# Reading a hydrophobic surface: minibinder mutants against a DUF6471 protein

The surface this binder covers is mostly hydrophobic. Aromatic side chains, leucines and small alanines line two helical stretches of the target, and beside them runs a C-terminal loop that mixes nonpolar and charged residues. The target is a DUF6471 domain-containing protein from Alphaproteobacteria, and its partner is a 72-residue minibinder with three helices.

Target sequence: MNVRDWNSYAKSVLKAEMARRQVNAPELVQKLEELGIEDNARNVANKIARGSFSAAFLFQCLAAMEVKNLHLGED

Starting binder: SNHIDYEKLFKEFAALPFDTPAGLRQAIRNMKGYRAKAERLGLAKFKIFLTAFIKMLESDLEKAKAAEAANQ

This is the structural model for those sequences.
Amino acid sequence: MNVRDWNSYAKSVLKAEMARRQVNAPELVQKLEELGIEDNARNVANKIARGSFSAAFLFQCLAAMEVKNLHLGED
Amino acid sequence: SNHIDYEKLFKEFAALPFDTPAGLRQAIRNMKGYRAKAERLGLAKFKIFLTAFIKMLESDLEKAKAAEAANQ
């Protein structure tokens, strides 16, 4: 798996957790702001759509949604 | 019984300074430790996730090193 595939994989994980929790980009921004992380709904939506976000952004989003179990699919 | 406490993991890493090479190196070390644990526990899907995440951190580290050099 190359670096483009890694970003695509990280995007799919983030989108799946958002969908599971029924969190859209504006709601995610609100949760990020509660952690002291400033962003906006357009910028967040673009980062997710492109899958070009940093590792820090991915973890900040997962922490903001209080993810306790990461669902990665089953074989 | 043997599972990963994802909430603890994410909170620990959210506290690291991801905008410095030192913080990014620490994050990479920690994630490699979790990947080794995932391997020992047979968590193949989580090991793949951690590999992807480590690659993203390594890319972030190179960006942070370049930004630091530009400020010299």
């Amino acid at each position: 798996m190359n670096v483009r595939d890694w970003n695509s994989y990280a995007k799919s994980v983030l989108k799946a957790e958002m969908a599971r929790r029924q969190v859209n980009a504006p709601e995610l921004v609100q949760k990020l702001e509660e952690l002291g992380i400033e962003d906006n709904a357009r910028n967040v939506a673009n980062k997710i759509a492109r899958g070009s976000f940093s590792a820090a952004f991915l973890f900040q989003c997962l922490a903001a949604m209080e993810v306790k179990n990461l669902h990665l699919g089953e074989d | 019984s043997n599972h990963i406490d994802y909430e603890k993991l994410f909170k620990e890493f959210a506290a690291l300074p991801f905008d410095t090479p030192a913080g990014l190196r620490q994050a990479i070390r920690n994630m490699k430790g979790y990947r080794a644990k995932a391997e020992r526990l047979g968590l193949a899907k989580f090991k793949i996730f951690l590999t992807a995440f480590i690659k993203m951190l390594e890319s972030d580290l190179e960006k942070a090193k370049a930004a630091e050099a530009a400020n010299q």

All structures and outcomes here come from computer prediction, with nothing measured in a lab. Each mutant carries replacements in the binder and is compared with the current lead, the best design up to that point.

## 1. A52G

Binder A52, on helix 3, rests against target W6 and Y9. Removing its methyl group leaves predicted binding about the same. The mutant has no reliable modelled pose, but the tie suggests that the methyl contributes little in the starting design.

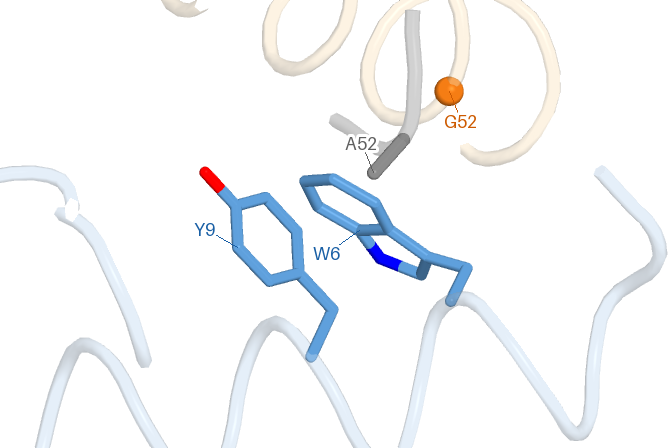
A52G beside target W6 and Y9, with the old side chain in gray, the new one in orange and target residues in blue. Dashes in these pictures mark polar contacts in a single prediction; some don't hold up in repeat predictions, and the text doesn't count them.

## 2. M56Y+L57V

Further along helix 3, binder M56 touches target A10, F53 and A55, while binder L57 also meets A55. The double mutant is neither a better nor a poorer predicted binder. Its placement is uncertain, and the effects of the two replacements cannot be separated.

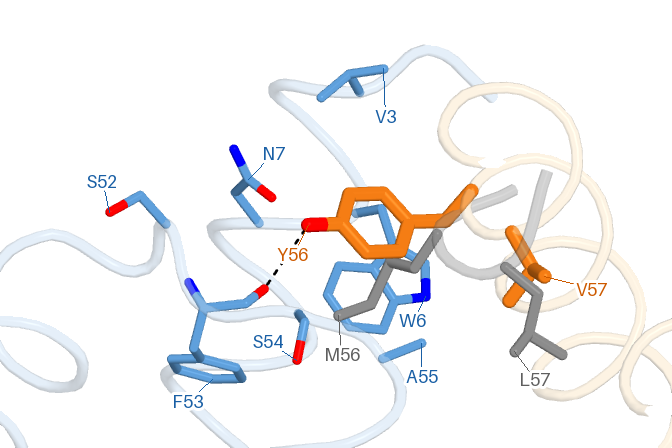
M56Y+L57V with nearby target residues, including W6, F53 and A55.

## 3. F10S

Binder F10 reaches from helix 1 into a cluster of target F59, L62, A63 and V67. Serine here makes a poorer predicted binder. No dependable pose emerges, though a small polar side chain would probably leave this nonpolar patch poorly covered.

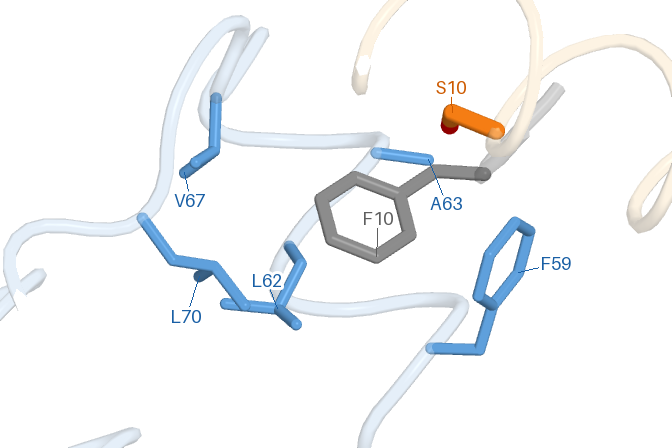
F10S among target F59, L62, A63, V67 and L70.

## 4. F10L

The same binder ring, lying against target F59, L62, A63 and V67, now becomes leucine. The prediction is essentially unchanged. The new contacts are uncertain, but the contrast with serine suggests that hydrophobic bulk matters more here than aromaticity.

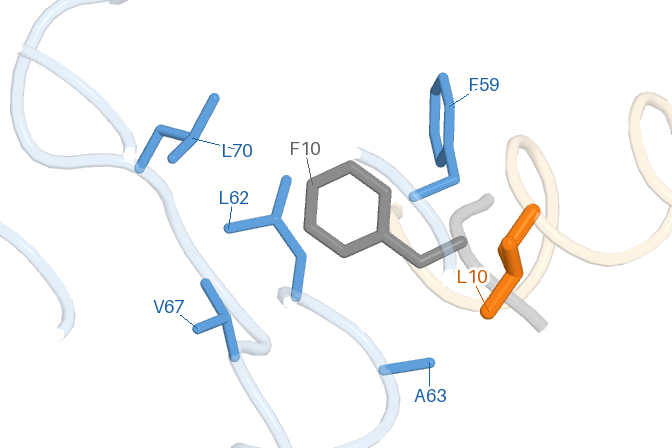
F10L facing target F59, L62, A63, V67 and L70.

## 5. L9V

Binder L9, also on helix 1, leans on target F59. With the shorter valine, the mutant ranks about level with the current lead. It lacks a trustworthy pose, so we can only infer that leucine's extra reach adds little.

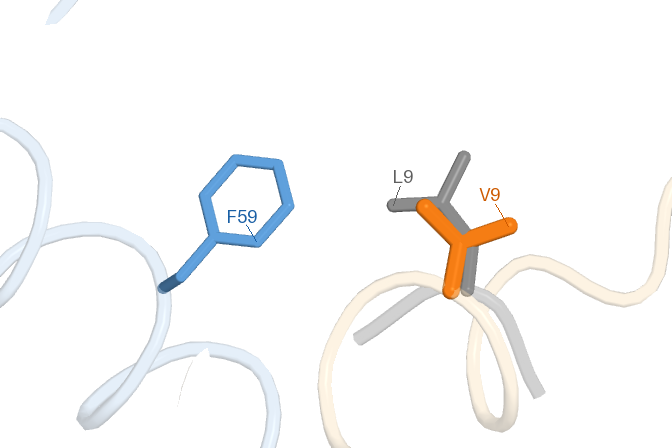
L9V next to target F59.

## 6. F49D

On helix 3, binder F49 nestles among target Y9, L58, L70 and L72. The aspartate mutant is a poorer predicted binder. Its geometry is unresolved, but a likely cost is trading a large nonpolar ring for a short, charged group that prefers water.

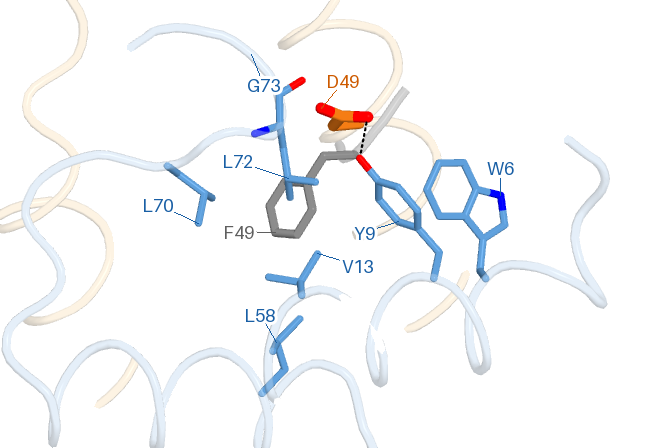
F49D with surrounding target residues, including Y9, L58, L70 and L72.

## 7. F49R

Arginine takes the place of binder F49, the ring that touches target Y9, L58, L70 and L72. This too gives a poorer predicted binder, so the starting design remains the current lead. Again the pose is unreliable, but setbacks with both charges suggest that the site prefers a nonpolar occupant.

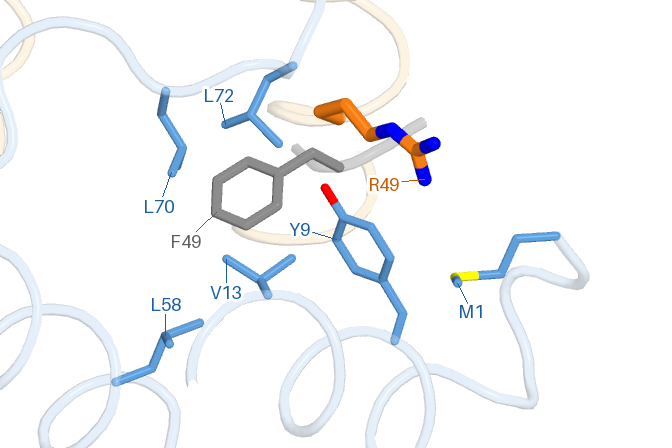
F49R near target M1, Y9, V13, L58, L70 and L72.

## 8. F13Q

Binder F13, on helix 1, lies against the ring of target F59. Glutamine yields a better predicted binder, and F13Q becomes the current lead.

Q13 still touches F59, while the contacts around it shift. Binder E7 gains a backbone-to-backbone hydrogen bond with target V67, binder K11 and A14 meet target A63 and F59 respectively, and binder L9 leaves F59. A slimmer, polar side chain may let helix 1 settle more favorably.

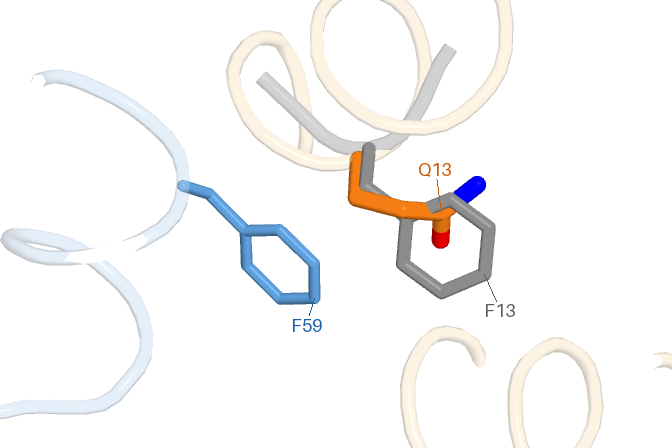
F13Q alongside target F59.

## 9. Q13M

The new binder Q13, in contact with target F59, changes to methionine. The result is a poorer predicted binder, and glutamine stays.

M13 also touches F59. Binder L9 returns to that ring as binder F18 and L57 lose it, and binder K45 gains a hydrogen bond to the backbone of target E74. Both nonpolar residues tried at position 13 trail glutamine, hinting that polarity here helps the binder seat itself around F59.

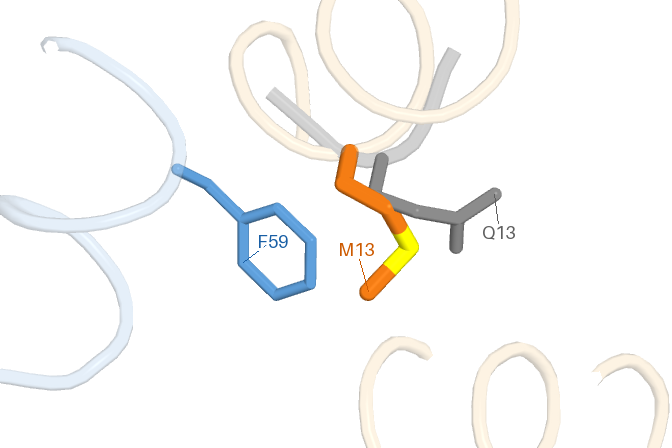
Q13M beside target F59.

## 10. M56L

Binder M56 spans target A10, F53 and A55. Leucine makes no appreciable difference to predicted binding and is not kept.

L56 reaches only A55. Elsewhere, binder K45 picks up target G73 and binder F10 loses target L70. Methionine's wider reach appears dispensable, consistent with the earlier tie for M56Y+L57V.

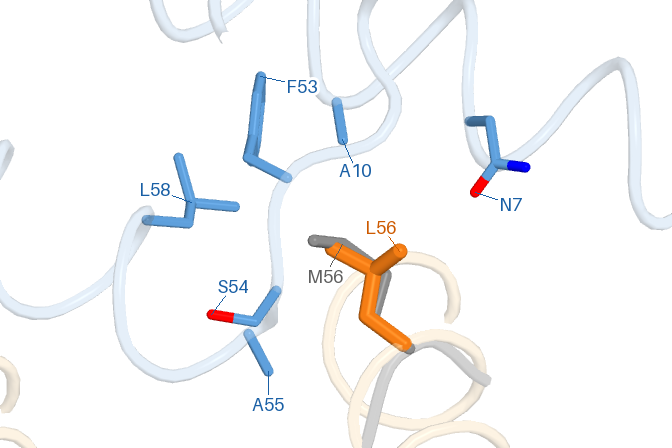
M56L with neighboring target residues, including A10, F53 and A55.

## 11. F10P+L43S

In the current lead, binder F10 contacts target F59, L62, A63, V67 and L70, and binder L43, in a loop, touches target D75. Together these replacements make a far poorer predicted binder, and both are dropped.

The complex cannot be modelled with confidence. Proline removes the ring and lacks the backbone NH that a helix uses for hydrogen bonding, making it a plausible culprit, but L43S may share the blame.

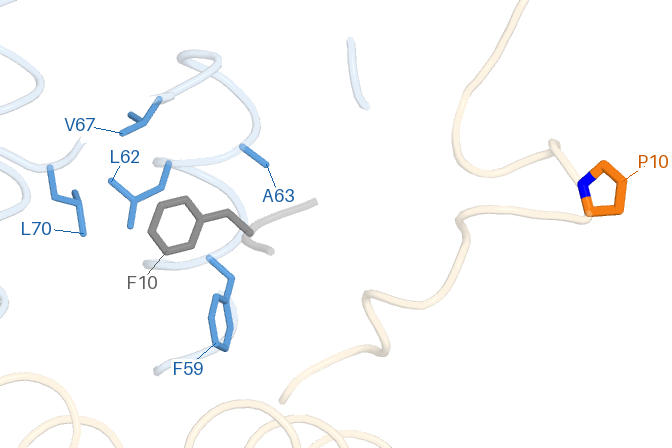
F10P, with the mutant laid onto the earlier design's pose, near target F59, L62, A63, V67 and L70.

## 12. K45W

Binder K45, early in helix 3, only grazes target Y9 and the tail from L72 to D75. Tryptophan produces a poorer predicted binder, so lysine remains.

W45 does settle against target L72, G73, E74 and D75. These closer contacts do not explain the decline, a reminder that more packing need not improve a prediction.

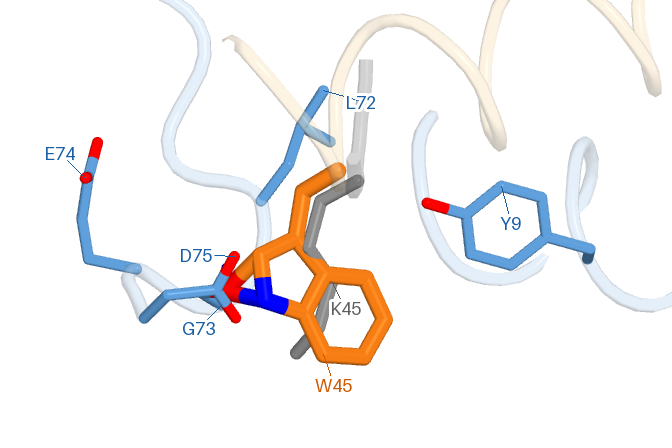
K45W by target Y9, L72, G73, E74 and D75.

## 13. F53L

The binder's own F53, on helix 3, presses against target A55, L58, F59 and L62. With leucine the design is a better predicted binder, and F53L joins F13Q in the current lead.

L53 retains target L58 and F59, and binder F49 gains contact with L58. The smaller side chain may relieve crowding and give its neighbors room to fit.

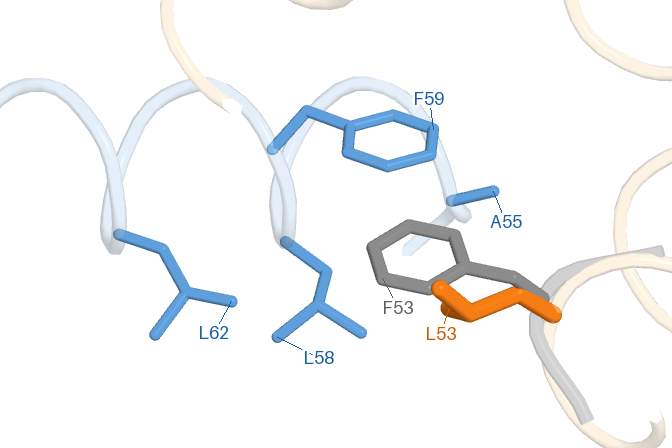
F53L against target A55, L58, F59 and L62.

## 14. I48F

Binder I48, on helix 3, touches target Y9. Phenylalanine comes out about even in predicted binding, leaving the current lead unchanged. F48 extends across target M1, W6 and Y9, but that broader coverage brings no evident benefit.

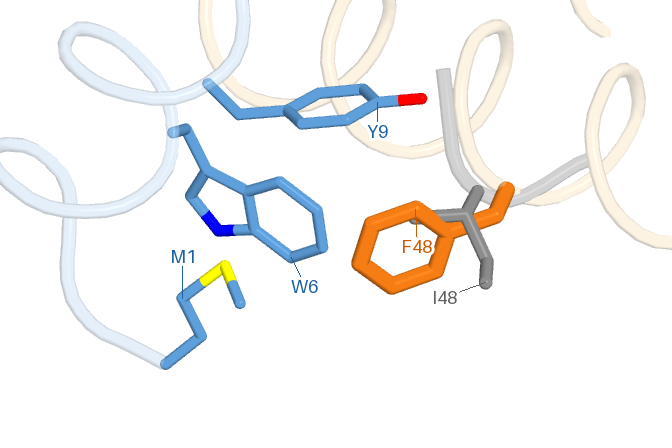
I48F near target M1, W6 and Y9.

## 15. A52V

In the current lead, binder A52 contacts just target W6. Valine makes a better predicted binder and is carried forward.

V52 touches both W6 and Y9, although binder T51 loses target W6 and binder L53 loses target L58. Glycine tied with alanine in the starting design, so perhaps both are too small to engage these rings as well as valine does.

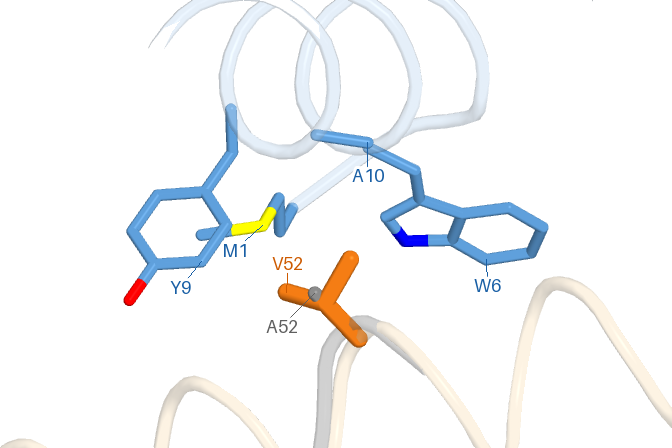
A52V facing target M1, W6, Y9 and A10.

## 16. L53V

Binder L53 now rests on target F59 alone. Shortening it to valine gives a comparable predicted binder, and leucine is retained.

V53 keeps the F59 contact, while binder K11 gains target A63. The position seems to accept either of these compact aliphatic side chains.

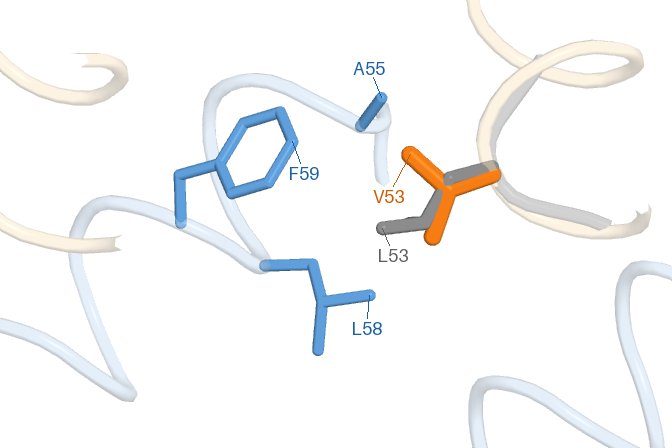
L53V beside target A55, L58 and F59.

## 17. F18L+I48F

Binder F18, in the loop after helix 1, touches target A56 and F59, while binder I48 meets target Y9. The pair makes a better predicted binder, and both replacements enter the current lead.

L18 keeps the same partners, and F48 touches target M1 as well as Y9. Binder K11 gains target A63, and contact with target L58 passes from binder F49 to L53. I48F alone was neutral, but that was before A52V, so the gain cannot be assigned to either replacement.

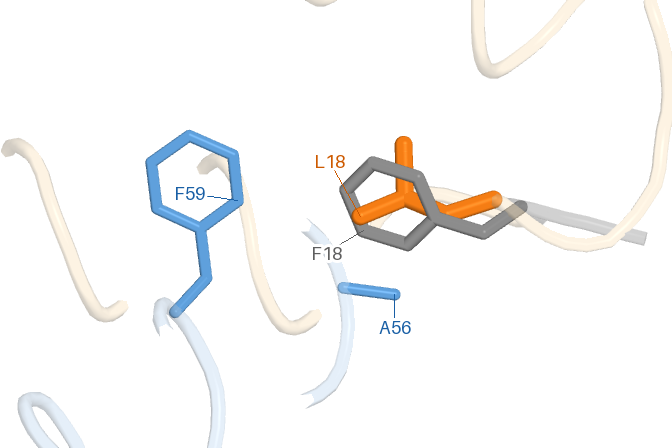
F18L next to target A56 and F59.

## The design in full

The best design overall carries F13Q+F18L+I48F+A52V+F53L. It is a far better predicted binder than the start, and its interface is modelled with confidence.

Final sequence: SNHIDYEKLFKEQAALPLDTPAGLRQAIRNMKGYRAKAERLGLAKFKFFLTVLIKMLESDLEKAKAAEAANQ

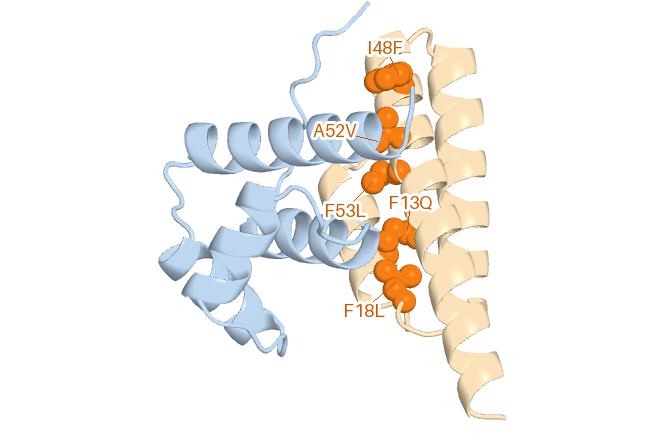
The final complex, with the target in pale blue, the binder in pale orange and side chains that differ from the start as orange spheres.

## What this target wants

The predictions favor a largely hydrophobic face built from binder helices 1 and 3. Target F59 is its hub, surrounded by binder F10, Q13, A14, L18, M31, L53 and L57. Binder Y6, F46 and F49 cover the target's C-terminal loop. Polar links, untested by replacement, complete the model: binder E7 forms a salt bridge with target K68 and a backbone hydrogen bond with V67, despite lying near the like-charged E66, and binder D60 hydrogen-bonds to the backbone of target A55.

At binder positions 10 and 49, the predictions favor substantial nonpolar side chains: phenylalanine at both, with leucine tolerated at 10. They prefer glutamine to phenylalanine or methionine at 13, valine to alanine at 52, and a compact aliphatic residue to a ring at 53. Leucine at 18 and phenylalanine at 48 are supported as a pair, while positions 9 and 56 tolerate the conservative replacements tried.

For predicted binding, the things to avoid are serine at 10, either charge at 49, tryptophan at 45 and probably proline within helix 1. How well a side chain fits among its neighbors appears to matter more than how much of the target it touches.